# Fitting a nanobody to an Enterococcus TfoX C-terminal domain

A surface that mixes charge with grease asks two things of a binder. Its hydrophobic side chains need covering, while any charged or polar group buried along the way needs a partner to replace the water it loses. The TfoX C-terminal domain-containing protein from Enterococcus posed this problem with a largely helical site, where glutamates lay among methionines and leucines. The binder was a 122-residue nanobody.

Target sequence, possibly one domain of the protein: MDFEGVPGIGPVTVEKLRKVGITSLEELEEIGSMNAFLMVREMVDKGACLSFLYGLEGAVQKKRSKELSISTKEKLRRFVQSLNQEQ

Starting nanobody: QVQLQESGGGLVQAGGSLRLSCAASGNSFSRKSMGWYRQAPGKEREFVAGISVVGRTNYADSVKGRFTISRDNAKNTVYLQMNSLKPEDTAVYYCAVLVNYDWGPDAEYRYWGQGTQVTVSS

Predicted complex (target, then binder):
């Protein structure tokens, strides 16, 4: 319901967000895609990958993930790489 | 949306300790990455310590082993315990909410506090 009509946010993503207490697009926008990704990856789905993060940022920007700018995608890629190297 | 209030600064002798607090108002504190930064006169603001939404911490090399960041989500507060203080730690210390989880001088900030002065005398 609170994610109704949001591109890039499907039922599986909604459920993962709910498990970390994020139940609306407004909450996702306030929290930010990177913080939400951290919560999901650490608490719900250790396998959450870059495409999942692109979907979250797309929802925040009201765009499909493929419409995100190159600079945005590079920033998000470097973020995920840094998390993987901290293992 | 988030308002930050730093406290706990003051004058302390070298080798002493201080505990800084940053109270956050607004919702979603537990869902925000938080950081401490400092700025000495005539210098650029620098990263000191950060704590993520999931409790992961990171520290500047100059403070590792001496400073500890922590958070209390029930009180909407982040802390900086500063031990073994040195005169070079003298600065205005700022609490910050990080928009994107990327610690360091290039991190993107959404909100800052007004800062609290820490002065370490020799």
């Amino acid at each position: 319901m609170d994610f109704e009509g949001v591109p890039g946010i499907g039922p599986v993503t909604v459920e993962k967000l709910r498990k970390v207490g994020i139940t609306s697009l407004e909450e996702l926008e306030e929290i930010g895609s990177m913080n939400a990704f951290l919560m999901v990856r650490e608490m719900v789905d250790k396998g959450a990958c870059l495409s999942f993060l692109y979907g979250l940022e797309g929802a925040v920007q009201k765009k499909r993930s493929k419409e995100l700018s190159i600079s945005t995608k590079e920033k998000l890629r470097r973020f995920v790489q840094s998390l993987n190297q901290e293992q | 949306q988030v308002q930050l209030q730093e406290s706990g600064g003051g004058l302390v002798q070298a080798g002493g300790s201080l505990r800084l607090s940053c109270a956050a108002s607004g919702n979603s504190f537990s869902r925000k990455s938080m950081g401490w930064y400092r700025q000495a006169p005539g210098k650029e603001r620098e990263f000191v310590a950060g704590i993520s939404v999931v409790g992961r911490t990171n520290y500047a090399d100059s403070v590792k082993g001496r400073f500890t960041i922590s958070r209390d989500n029930a009180k909407n507060t982040v802390y900086l315990q500063m031990n073994s203080l040195k005169p070079e730690d003298t600065a205005v210390y700022y609490c910050a909410v990080l928009v994107n989880y990327d610690w360091g001088p290039d991190a993107e900030y959404r909100y800052w506090g007004q800062g609290t002065q820490v002065t370490v005398s020799s």

All structures and binding outcomes here were computed, and no affinity measurement backs them. Numbering runs sequentially along each chain rather than by an antibody scheme, and CDR1 to CDR3 are the nanobody's binding loops. A script chose the swaps, all in the binder, and each candidate was compared with the parent sequence, the best design up to that point. The starting nanobody had no reliable modelled placement on the target.

## V54F

With V54F in CDR2, the nanobody was predicted to bind worse. Neither the valine nor the larger, aromatic phenylalanine gave a dependable complex, so no contact could explain the decline. The swap was dropped.

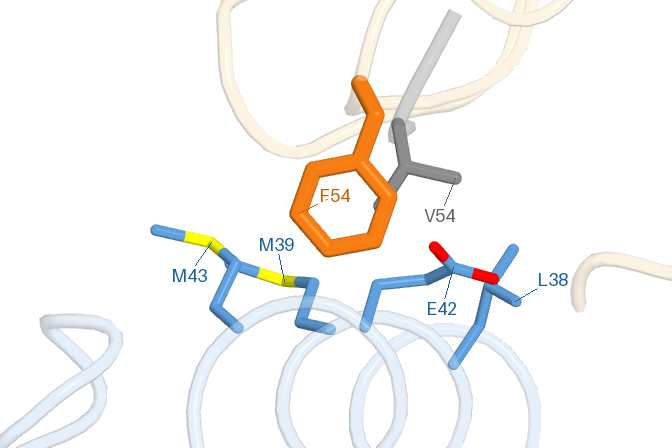
V54F near target Leu38, Met39, Glu42 and Met43, with the old side chain gray, the new one orange and target residues blue. The close-ups each come from a single predicted structure, whose polar contacts are dashed; only those that persist from model to model count as bonds in the text.

## K32R

K32R in CDR1 left predicted binding about the same. Arginine kept the positive charge and offered more hydrogen-bond donors, but the nanobody still found no settled position. The parent sequence stayed.

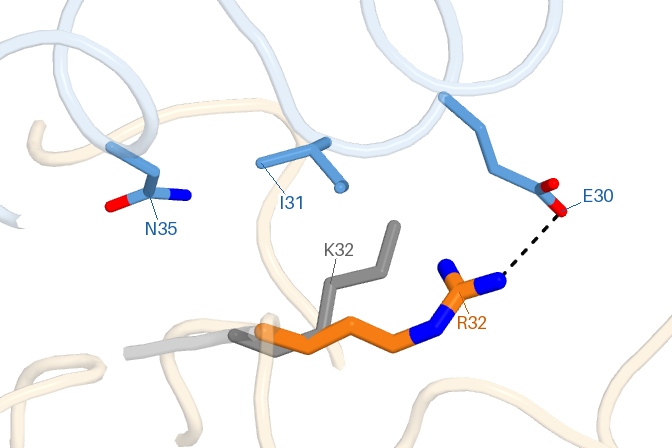
K32R beside target Glu30, Ile31 and Asn35.

## K32R/V53P/N100D

K32R/V53P/N100D changed one residue in each CDR, and the modelled interface improved. A credible complex emerged, in which binder Arg32 formed a salt bridge with target Glu30 and binder Pro53 rested against target Asn35 and Met39.

Binder Asp100 lay against target Gly32 and Met34 and hydrogen-bonded to the backbone of target Ser33, Met34 and Asn35. Backbone NH groups at the start of a helix are classic partners for a carboxylate, which may have offset the nearby like charge of target Glu57. K32R had achieved nothing alone, but the shares of the three swaps could not be separated. All were carried forward.

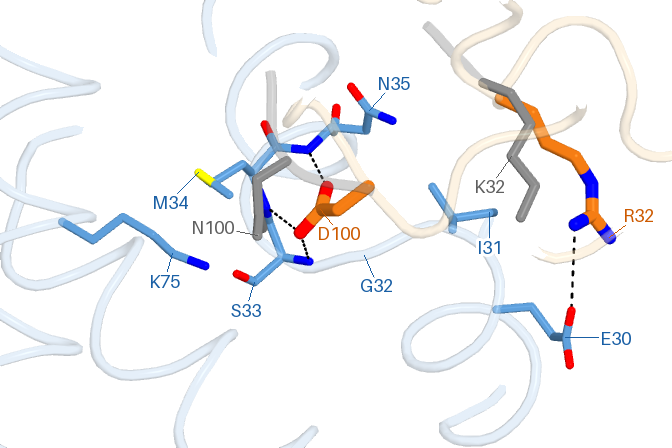
N100D and K32R with target Glu30 through Asn35 and Lys75.

## R31H/V54W/D100A

Predicted binding was far weaker with R31H/V54W/D100A, again spanning all three CDRs, and the complex became uncertain. In the parent sequence, Arg31 had paired with target Glu27, hydrogen-bonded to the Gly21 backbone and covered Ile31 and Met39. Binder Val54 had touched target Leu38, Met39 and Glu42. Histidine shortened the first side chain, tryptophan greatly enlarged the second, and alanine removed the carboxylate at 100. Any of these could have been responsible.

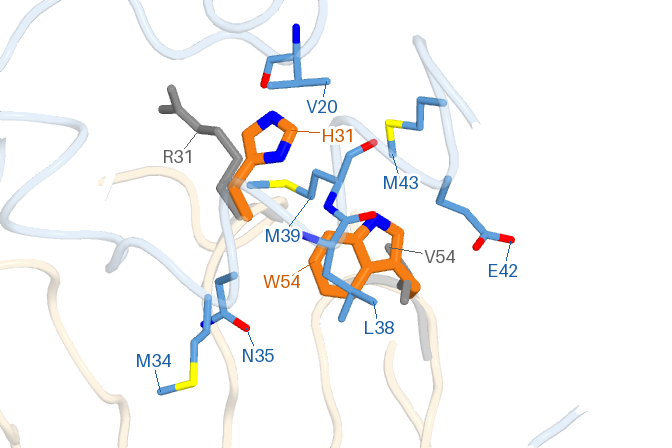
V54W and R31H, laid onto the parent sequence's pose, near target Val20, Asn35, Leu38, Met39 and Glu42.

## R31L/R32K/P53I

The candidate carrying R31L/R32K in CDR1 and P53I in CDR2 was predicted to bind much worse. It had no trustworthy placement. Leucine could not keep the salt bridge to target Glu27, and lysine changed the geometry available for pairing with Glu30. Isoleucine could in principle cover target Met39, but lacked proline's restraint on the loop.

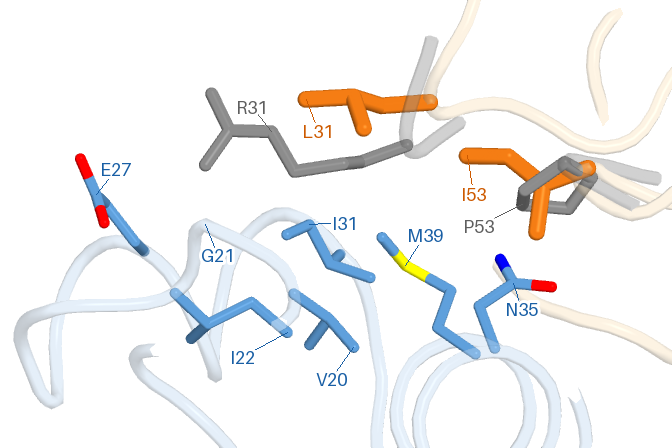
R31L and P53I near target Gly21, Glu27, Ile31, Asn35 and Met39.

## S33H/P53L/R110T

With S33H/P53L/R110T, one swap per CDR, the modelled interface deteriorated sharply. No defined complex remained. Binder Ser33 had hydrogen-bonded to target Asn35, beside the contact made by Pro53, and larger residues may have crowded that spot. Binder Arg110 had formed a salt bridge with target Glu30 and hydrogen bonds to the backbone of Glu29 and Glu30, a combination beyond a short, neutral threonine.

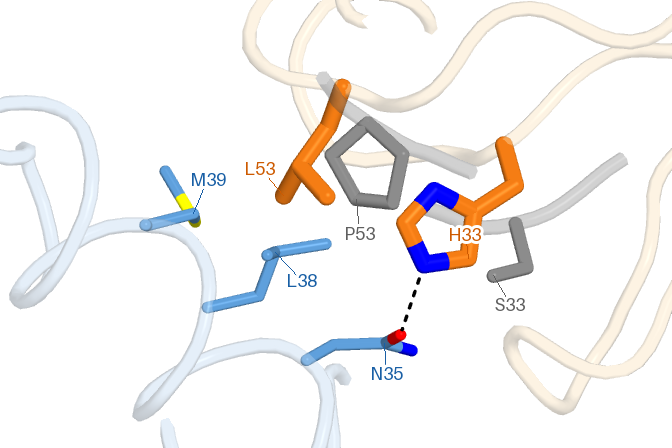
P53L and S33H with target Asn35, Leu38 and Met39.

## S33N/S52K/Y101F

S33N/S52K/Y101F, in CDR1, CDR2 and CDR3 respectively, made predicted binding far weaker. Binder Ser52 had only grazed target Asn35 and Leu38, while Tyr101 had lain on target Met34, Leu38 and Phe79. Phenylalanine preserved that ring, so enlarging the two serines near target Asn35 seemed the likelier trouble, although the model was too uncertain to show it.

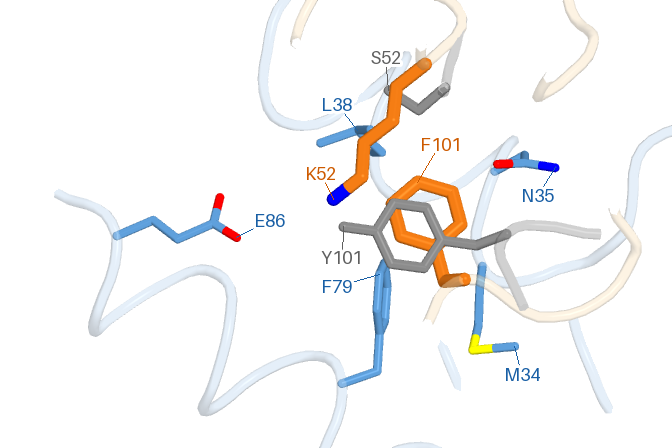
Y101F and S52K near target Met34, Asn35, Leu38, Phe79 and Glu86.

## R31K/V54F/Y109V

The nanobody with R31K/V54F/Y109V, one swap in each CDR, was predicted to bind far better. Binder Lys31 gave up arginine's salt bridge to target Glu27 and its hydrogen bond to Gly21, but lay along Gly21, Ile31, Met39 and now Ile22. Binder Phe54 kept valine's contacts with target Leu38, Met39 and Glu42 and extended to Met43. Position 109 made no lasting contact before or after.

Elsewhere, binder Arg32 reached target Ile31, binder Tyr111 hydrogen-bonded to target Glu30, and binder Pro53 moved from target Met39 to Leu38, which binder Arg56 left. Wider hydrophobic coverage plausibly helped, though no single swap could be credited. V54F had been unfavorable in the starting sequence, so any benefit depended on its surroundings. This candidate became the parent sequence.

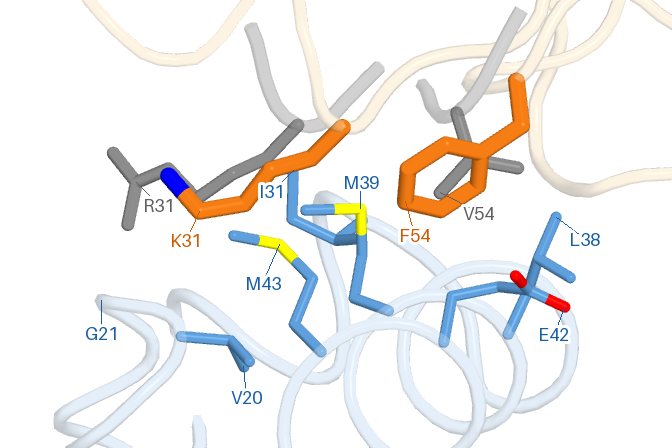
R31K and V54F with target Gly21, Ile31, Leu38, Met39, Glu42 and Met43.

## V99P/D100N/R110F

Under the CDR3 swaps V99P/D100N/R110F, the modelled interface deteriorated severely. The placement became unreliable. Binder Val99 had merely brushed target Glu30, Ile31 and Gly32, but proline could have distorted the loop next to position 100. Asparagine there kept aspartate's size without its charge, probably a poorer match for the target's backbone NH groups. Phenylalanine at 110 had no polar group to offer target Glu30.

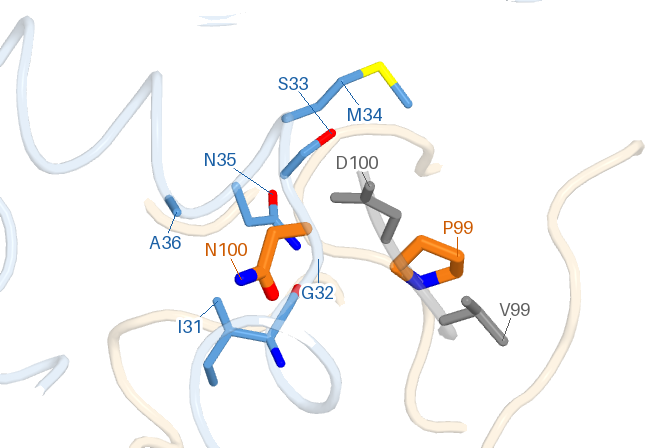
D100N and V99P, laid onto the parent sequence's pose, beside target Ile31 through Ala36.

## S28Q/F54M/Y101F

Predicted binding was weaker with S28Q/F54M/Y101F, distributed over the three CDRs. The complex nevertheless stayed well defined. Binder Gln28 hydrogen-bonded to target Glu27, where serine had only skimmed Ile31. Binder Met54 touched the same residues as phenylalanine, and Phe101 kept tyrosine's packing while adding a backbone hydrogen bond to target Asn35.

Binder Arg56 gained a salt bridge to target Glu42, and binder Pro53 returned from target Leu38 to Met39. However, binder Lys31 and Arg32 lost target Ile22 and Ile31, respectively. The new polar bonds perhaps failed to repay looser packing, and the parent sequence was retained.

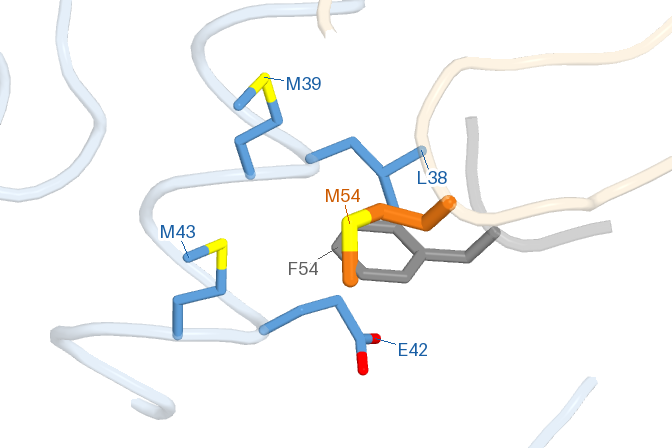
F54M against target Leu38, Met39, Glu42 and Met43.

## S33E

With S33E alone in CDR1, the nanobody was predicted to bind far worse. It lost its defined position. A small hydroxyl bonded to target Asn35 had become a long, charged side chain, suggesting crowding, an unpaired charge near an acidic surface, or both. This fitted the earlier candidates bearing histidine or asparagine here.

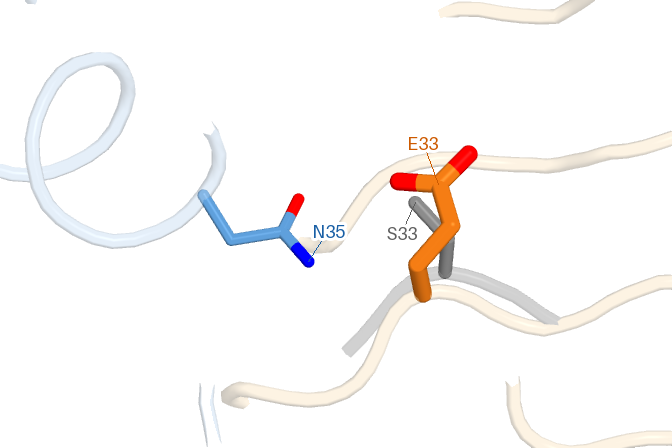
S33E beside target Asn35.

## R32I/Y101Q/R110G

R32I in CDR1 with Y101Q/R110G in CDR3 greatly weakened predicted binding. No convincing complex formed. Both arginines that had paired with target Glu30 were gone, and polar glutamine replaced the ring covering target Met34, Leu38 and Phe79. Charge pairing and hydrophobic burial were probably lost together.

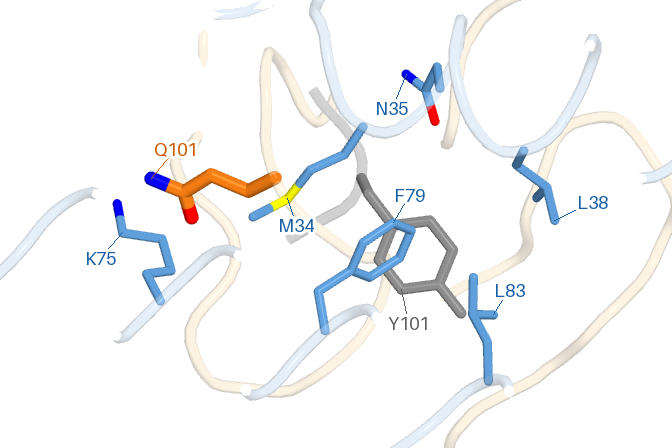
Y101Q near target Met34, Leu38, Lys75, Phe79 and Leu83.

## P53D/F54S/R110Q

The modelled interface deteriorated heavily with P53D/F54S in CDR2 and R110Q in CDR3. Its geometry could no longer be trusted. Aspartate brought a charge to where proline had met target Asn35 and Leu38, and serine was too small to cover target Met39 and Met43 as phenylalanine had. Glutamine could still donate hydrogen bonds but could not neutralize target Glu30.

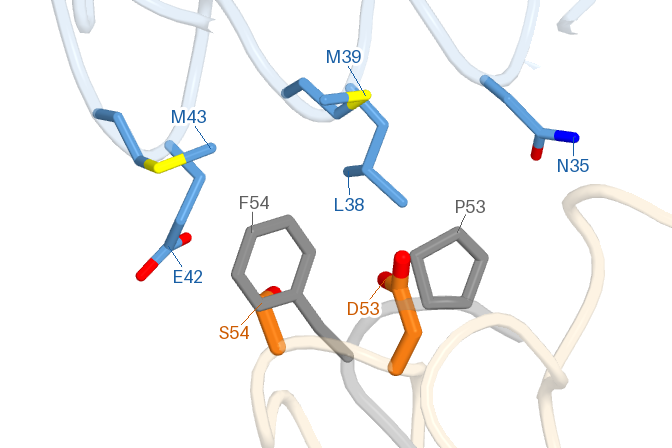
F54S and P53D with target Asn35, Leu38, Met39, Glu42 and Met43.

## R32P/S33D/D100E

For R32P/S33D in CDR1 with D100E in CDR3, predicted binding was much weaker. The position on the target was again unresolved. Proline removed a salt bridge to target Glu30, and aspartate put an acid where serine had bonded to target Asn35. Glutamate at 100 kept the charge, but its extra methylene may have misplaced it against the target backbone.

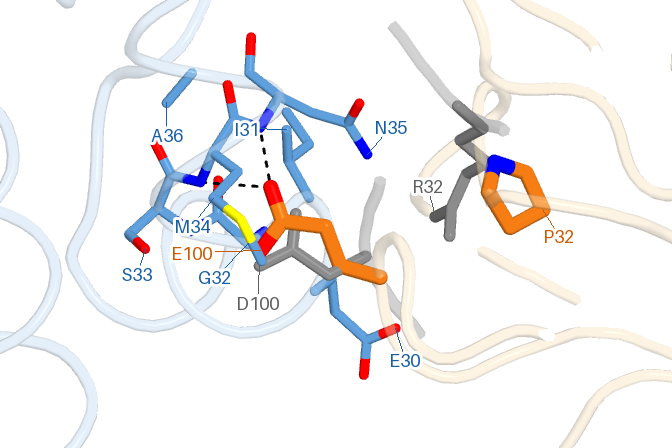
D100E and R32P near target Glu30 through Ala36.

## W103F

With W103F in CDR3, the nanobody was predicted to bind better. Neither ring touched the target consistently, so the effect was presumably indirect, perhaps through the loop's shape. Binder Lys31 gained a hydrogen bond to the backbone of target Val20, and the backbones of binder Lys31 and Asp100 both bonded to target Asn35. Binder Ser33 and Pro53 lost their contacts with that asparagine. The swap was carried forward.

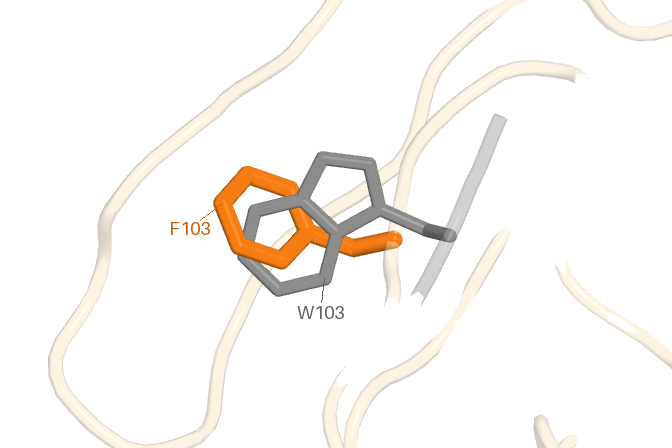
W103F, with no target residue close enough to be drawn.

## S28F/R32Y/R110H

S28F/R32Y in CDR1 with R110H in CDR3 gave far weaker predicted binding. No reliable complex was found. Phenylalanine added bulk where serine had scarcely met target Ile31. Tyrosine could not keep binder Arg32's salt bridge to target Glu30, and histidine was probably too short to reach the Glu29 and Glu30 backbone as binder Arg110 had.

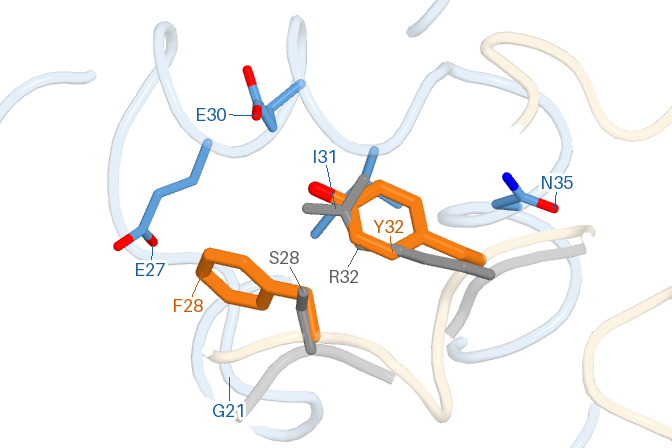
R32Y and S28F near target Gly21, Glu27, Glu30, Ile31 and Asn35.

## S30N

After S30N in CDR1, predicted binding was essentially unchanged. Serine and asparagine both made only glancing contact with target Met39, consistent with a peripheral position. The parent sequence stayed.

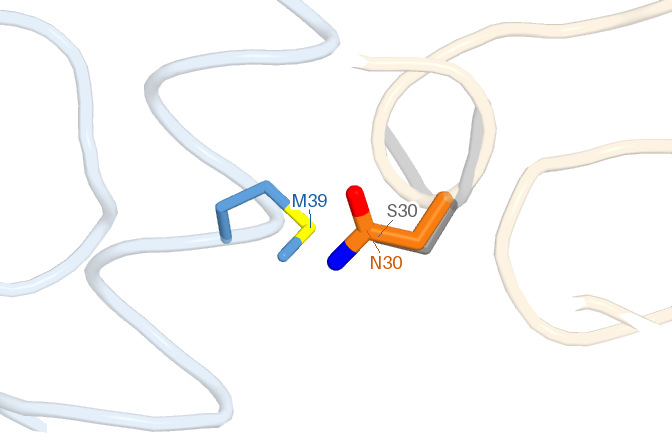
S30N beside target Met39.

## R31K/K32R/V53P/V54F/N100D/W103F/Y109V

The best design overall was the candidate that introduced W103F. It differed from the start by these seven swaps, had a confidently modelled interface and was predicted to bind far better.

Final nanobody: QVQLQESGGGLVQAGGSLRLSCAASGNSFSKRSMGWYRQAPGKEREFVAGISPFGRTNYADSVKGRFTISRDNAKNTVYLQMNSLKPEDTAVYYCAVLVDYDFGPDAEVRYWGQGTQVTVSS

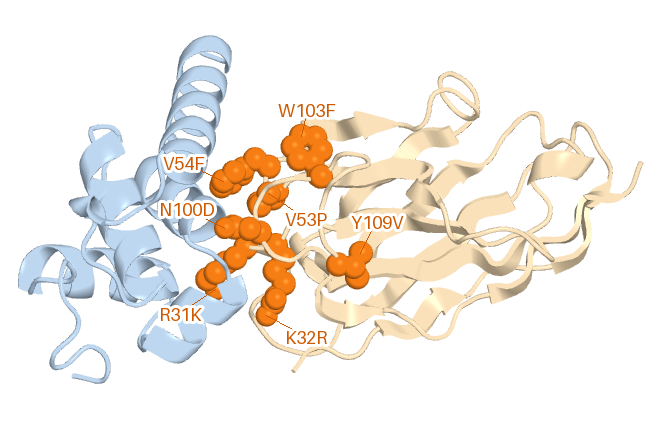
The final complex, with the target pale blue, the binder pale orange and side chains that differ from the start as orange spheres.

## What this target wants

The predictions favored a short carboxylate at binder position 100, facing the backbone of target Ser33 to Asn35. They also favored hydrogen-bond donors around target Glu30, supplied by binder Arg32, Arg110 and Tyr111, with Arg32 forming a salt bridge. At the edge, binder Arg56 paired with target Glu86.

For the hydrophobic surface, the models preferred a compact proline at 53 on target Leu38, phenylalanine at 54 over Leu38 and Met39, and an aromatic ring at 101 on Met34, Leu38 and Phe79. Binder Lys31 served both chemistries, laying its chain on target Ile22, Ile31 and Met39 while bonding to the Val20 backbone. Away from the contact surface, phenylalanine was preferred to tryptophan at 103.

The predictions disfavored replacing the small serine at binder position 33, most clearly with glutamate. They also went against candidates that altered Asp100, removed either arginine near target Glu30, or made positions 53, 54 or 101 strongly polar. Those swaps came in groups, so the evidence against each one individually was less certain.